Target, a lipoprotein from Bacteroidota: MSRIILLAFILVSCNAAKPQATINPQQLAEVVLGKGLQEFYNESQTHILFVQQAAAYPNQPIKFLIIEKASGKALFEKSFRPGYVKWLNNNTIEYEDLPGIARQNEGNYIKTWTIPPAAQAH

Starting binder, a nanobody (VHH): QVQLQESGGGLVQAGSSLRLACAATGSTSRIRYMGWYRQAPGKQRGMVAIISREGNTGYADSVKGRFTISRDNAKNTVYLQMNSLKPEDTATYYCHAVIFRGVEGLLRTIDYWGQGTQVTVSS

The site on the target comprised a loop from P19 to I23, a helical stretch from Q27 to L33, and strands bearing K63, L65 and K73 to K78. The nanobody's framework met the loop, CDR1 and CDR2 met the helix, and CDR3 lay along the strands. Residues are numbered sequentially along each chain, not by an antibody scheme. All structures and outcomes here are computational predictions, and none comes from an assay. Each design was compared with its parent, the best design up to that point.

The first design combined G58N in CDR2 with E104G in CDR3 and was predicted to be tolerated, with no real gain or loss. Binder G58 had only grazed target Q27 and V31, whereas asparagine packed against Q27 and hydrogen-bonded to its backbone and to E30. Position 104 gave up a marginal contact with target K78. The new bonds brought no net benefit in this pairing, and the parent was kept.

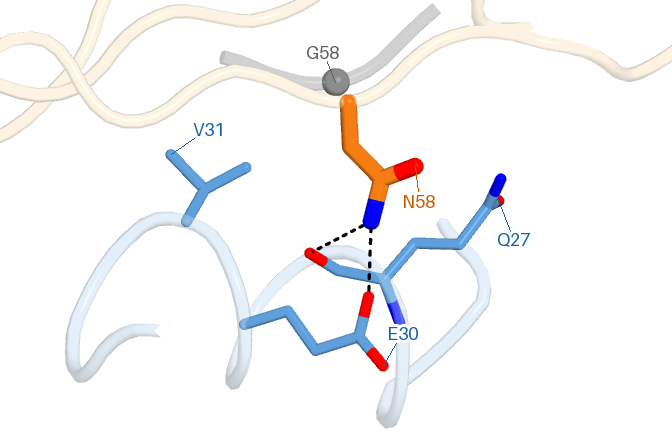
G58N beside target Q27, E30 and V31, with the old side chain in gray, the new one in orange and target residues in blue. Throughout, dashed lines are the polar contacts of just the one model drawn; the text counts only contacts that most of the models share.

With Y59H in CDR2 and F100L in CDR3, the modelled interaction got weaker. Histidine preserved the bond from the binder's main chain to target Q27. F100 had rested on target A74 and E77, but the smaller leucine reached only A74, and binder D111 lost its salt bridge to K73. Reduced coverage of the strand may explain the decline, although neither mutation was tested alone.

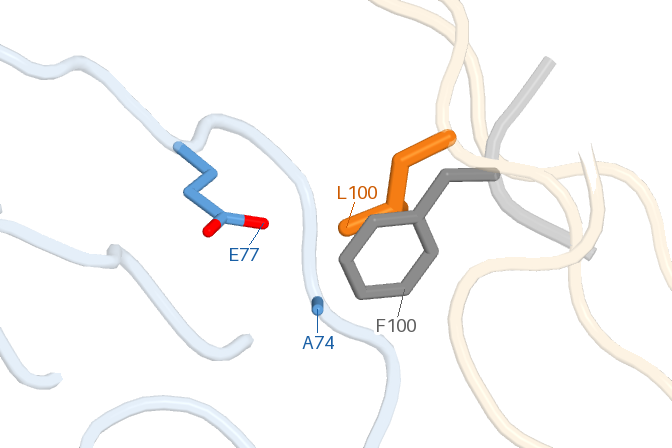
F100L with target A74 and E77.

Y33A in CDR1, together with F100I, was predicted to be severely damaging. No reliable bound arrangement emerged. In the parent, Y33 had covered target L28 and V32 while F100 covered the strand, so removing both aromatic rings probably took away too much packing surface.

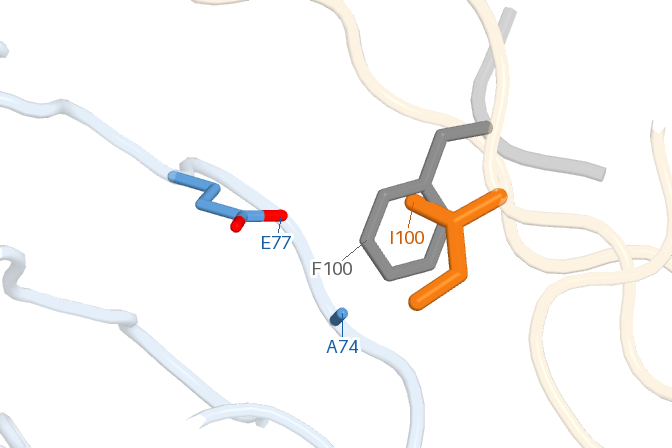
F100I with target A74 and E77.

Pairing Y33I with E54I in CDR2 was computed to be unfavorable. Isoleucine at 33 touched target V31 and V32 but no longer reached L28. Binder E54 had formed a salt bridge with target K63, which a hydrocarbon side chain cannot do, and I54 found no lasting partner. Binder R32 also lost its hydrogen bond to the V32 backbone.

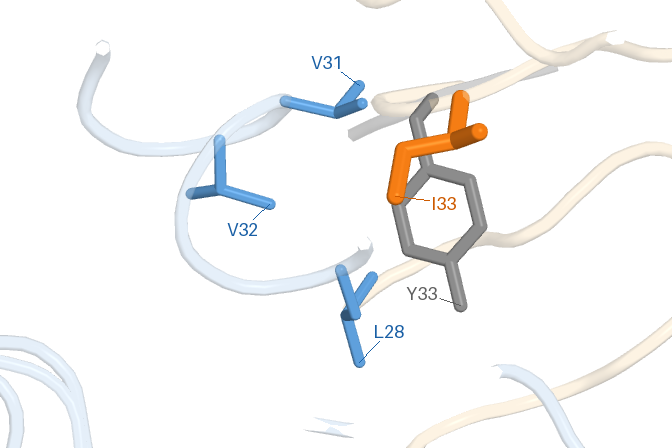
Y33I with target L28, V31 and V32.

Y33I was next combined with E104H, and the modelled interaction again got weaker. Here I33 packed only on target V31, H104 made no persistent contact, and binder I50 lost touch with target I23. Both I33 designs lacked the contact with L28, suggesting that tyrosine's reach mattered more than hydrophobicity alone.

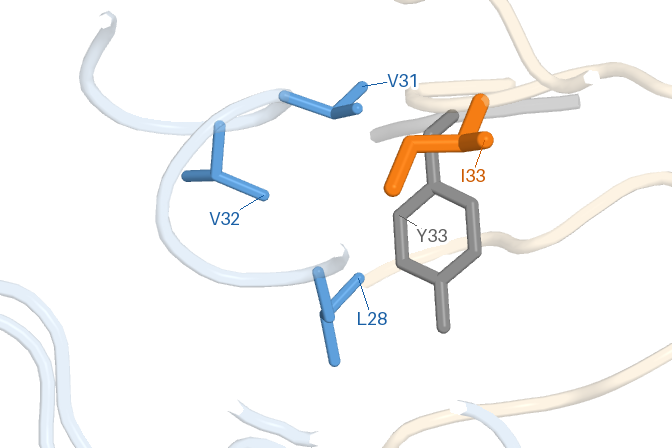
Y33I, from the design containing E104H, near target L28, V31 and V32.

R32G in CDR1 with Y59D was computed to be highly unfavorable, and the complex could not be modelled with confidence. Despite lying near the like charge of target K63, R32 had linked helix and strand through a hydrogen bond to the V32 backbone and a salt bridge to E77. Glycine has no side chain to do either, though the charge added at 59 may also have contributed.

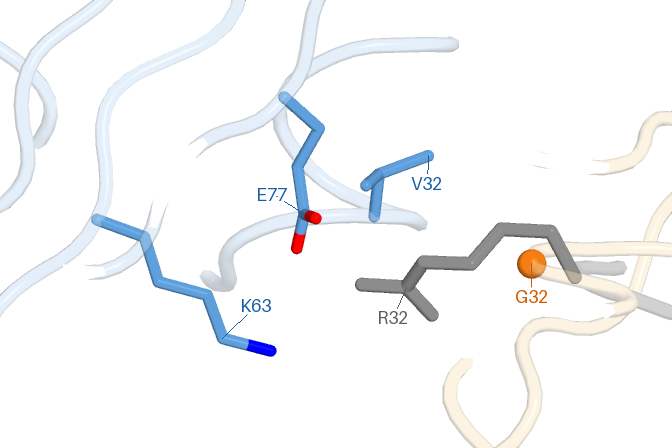
R32G with target V32, K63 and E77.

The single CDR2 mutation I50G was predicted to be very damaging. Isoleucine had packed between target I23 and V31, and without it no dependable pose was found. Glycine probably left a hollow at this hydrophobic junction of loop and helix, and may also have loosened the binder's own strand.

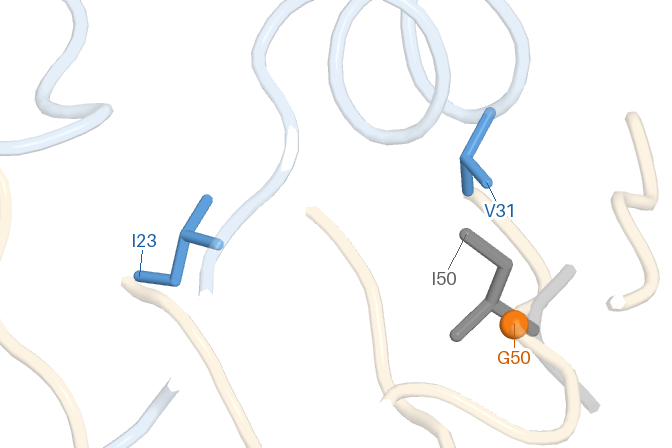
I50G with target I23 and V31.

N56D, also alone in CDR2, made the modelled interaction weaker. Asparagine had both packed on target V31 and hydrogen-bonded to its backbone, while aspartate kept only the packing. The two are nearly the same shape, but aspartate cannot donate a hydrogen bond, and its negative charge probably sat poorly among the carbonyl oxygens at the helix end.

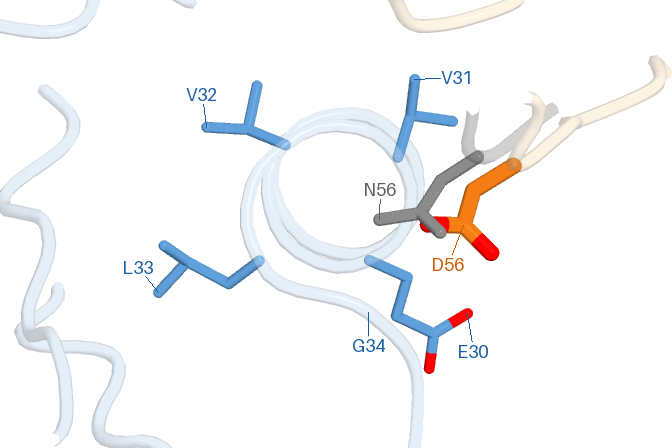
N56D beside target E30, V31, V32, L33 and G34.

S52N in CDR2 was predicted to be advantageous. Like serine, asparagine packed on target V31 and bonded to its backbone, so the local contacts alone did not explain the gain. Elsewhere, binder Y33 picked up target V31, F100 picked up V32, and L106 met target W113, while binder T109 and W113 lost packing on A74 and A21. The larger side chain may have subtly reseated the nanobody. This design became the parent.

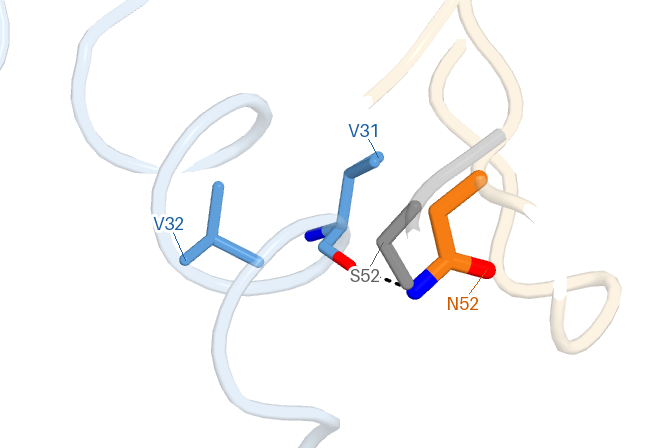
S52N with target V31 and V32.

On that background, G58D with F100I was computed to be strongly unfavorable and gave no trustworthy pose. Aspartate would have brought a negative charge near target E30, and isoleucine replaced a ring that now spanned V32 and A74. Either could have been responsible, although both designs containing I100 had fared very poorly.

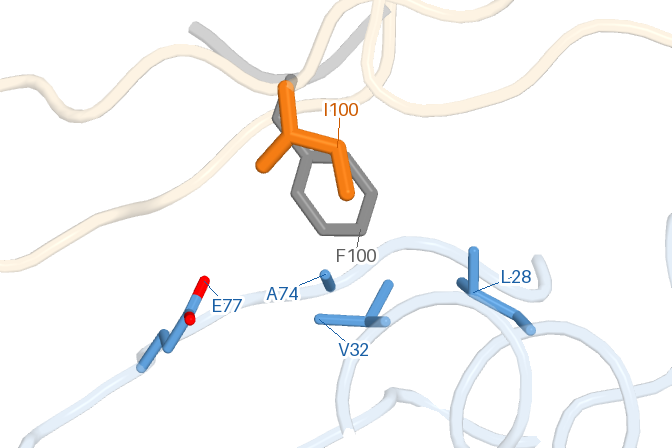
F100I with target L28, V32, A74 and E77.

The modelled interaction got far weaker with N56G plus the CDR3 mutation L106Y. In this parent, N56 packed on target V31 without its earlier hydrogen bond, and L106 lay against target W113. Glycine removed the first side chain, and tyrosine may have been too bulky to replace the second. With no credible complex to inspect, the cause stayed uncertain.

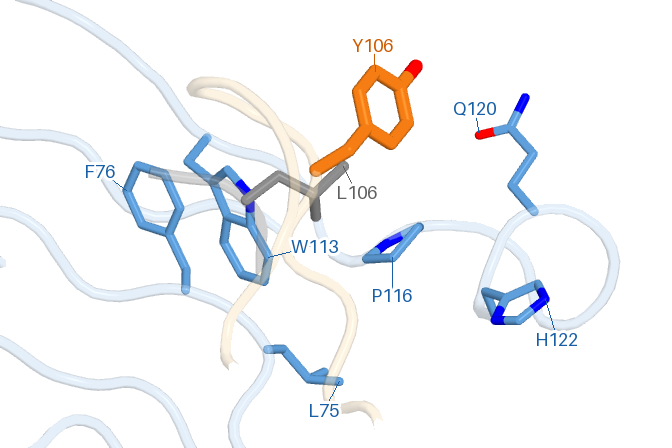
L106Y among target L75, F76, W113, P116, Q120 and H122.

N52V with T109Y in CDR3 was predicted to be severely damaging, again without a well-defined pose. Valine's side chain cannot make the hydrogen bond to the target V31 backbone that serine and asparagine had both supplied. T109 had only brushed target K73 and A74, but a large ring there may have crowded the strand.

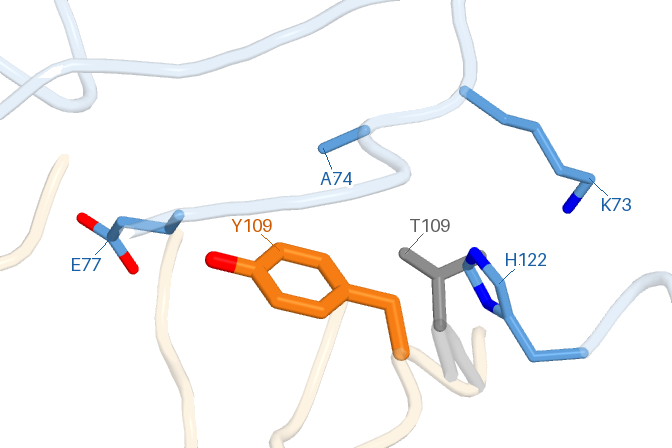
T109Y, with the variant laid onto the parent's pose, near target K73, A74, E77 and H122.

Combining N56R with R108Y in CDR3 was computed to be highly unfavorable. Where asparagine had simply packed on target V31, arginine also touched G34 and hydrogen-bonded to the backbone of E30, V31 and V32. Position 108 had no stable contact before or after. However, binder G105 lost its main-chain bond to E77, L106 shifted from target W113 to F76, and Y33 left V31. Disturbance of CDR3 may have outweighed an attractive local bonding pattern.

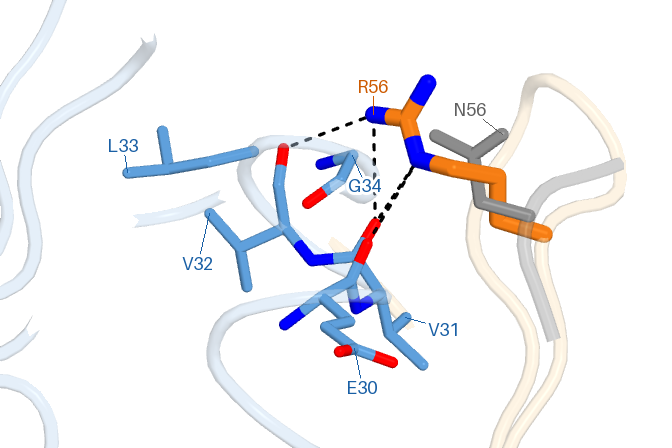
N56R beside target E30, V31, V32, L33 and G34.

With M34S in CDR1 and G58Q, the modelled interaction got stronger. Glutamine turned glycine's glancing contact into packing on target Q27 and hydrogen bonds to Q27 and E30, a natural role for a neutral amide on this polar helix face. Binder W113 also regained target A21. Neither residue at 34 engaged the target consistently, but an indirect contribution could not be excluded. Both mutations were carried into the new parent.

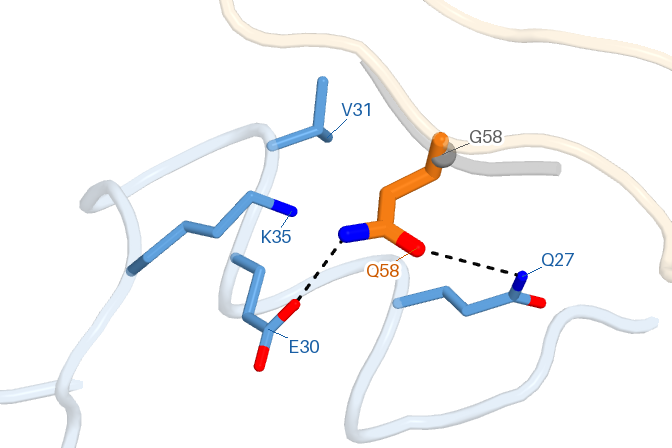
G58Q with target Q27, E30, V31 and K35.

Q58N together with F100W was predicted to be advantageous, and both were kept. The shorter amide still bonded to target E30, now bonded to the Q27 backbone, and packed on V31 as well as Q27. Tryptophan retained phenylalanine's contacts with V32 and A74 and extended to L65 and E77. Binder Y33 lost V31, but framework residues Q44, R45 and M47 gained packing on target T22, A21 and I23, respectively. A broader ring plausibly filled the space between helix and strands better, though the two mutations' effects were not separated.

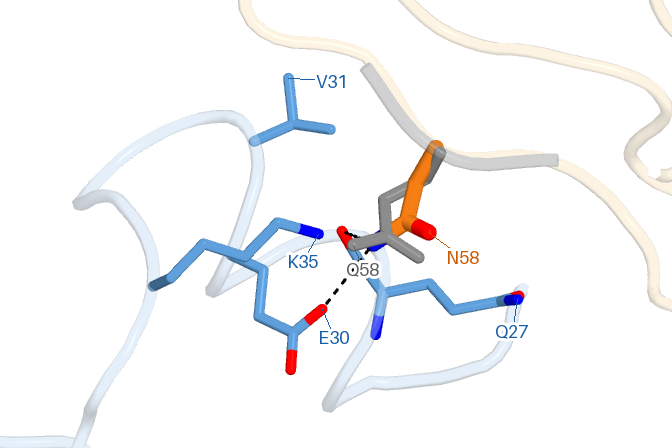
Q58N with target Q27, E30, V31 and K35.

This design was the best overall. It differed from the start by M34S, S52N, G58N and F100W, and had a confidently modelled interface and far stronger predicted binding.

Its sequence: QVQLQESGGGLVQAGSSLRLACAATGSTSRIRYSGWYRQAPGKQRGMVAIINREGNTNYADSVKGRFTISRDNAKNTVYLQMNSLKPEDTATYYCHAVIWRGVEGLLRTIDYWGQGTQVTVSS

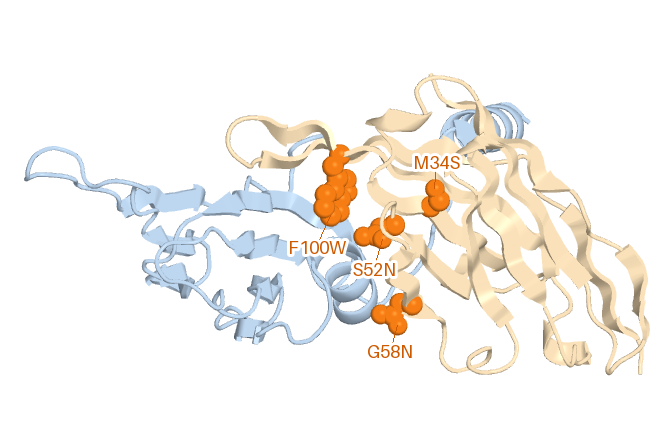
The whole final complex, with the target in pale blue, the binder in pale orange and side chains that differ from the start as orange spheres.

For this target, the predictions favored a hydrophobic core built from binder I50 against target I23, L28 and V31, Y33 against L28 and V32, and a large aromatic at 100 reaching V32, L65, A74 and E77. Around it, they favored neutral amides at binder positions 52, 56 and 58 along the helix, with S52N the only gain traced to a single mutation. The best model also kept binder R32 paired with target E77, CDR3 residues G105 and L107 bonded main chain to main chain with E77 and L75, and framework R45 and M47 zipped along the target's loop.

The clearest changes to avoid were glycine at 50 and aspartate at 56. Evidence from paired mutations also argued against smaller aliphatic residues at 33 or 100, loss of the charges at 32 or 54, valine at 52, glycine or arginine at 56, aspartate at 58 or 59, and tyrosine at 106, 108 or 109. New hydrogen bonds did not by themselves ensure stronger predicted binding, so each mutation needed judging by its effect on the whole interface.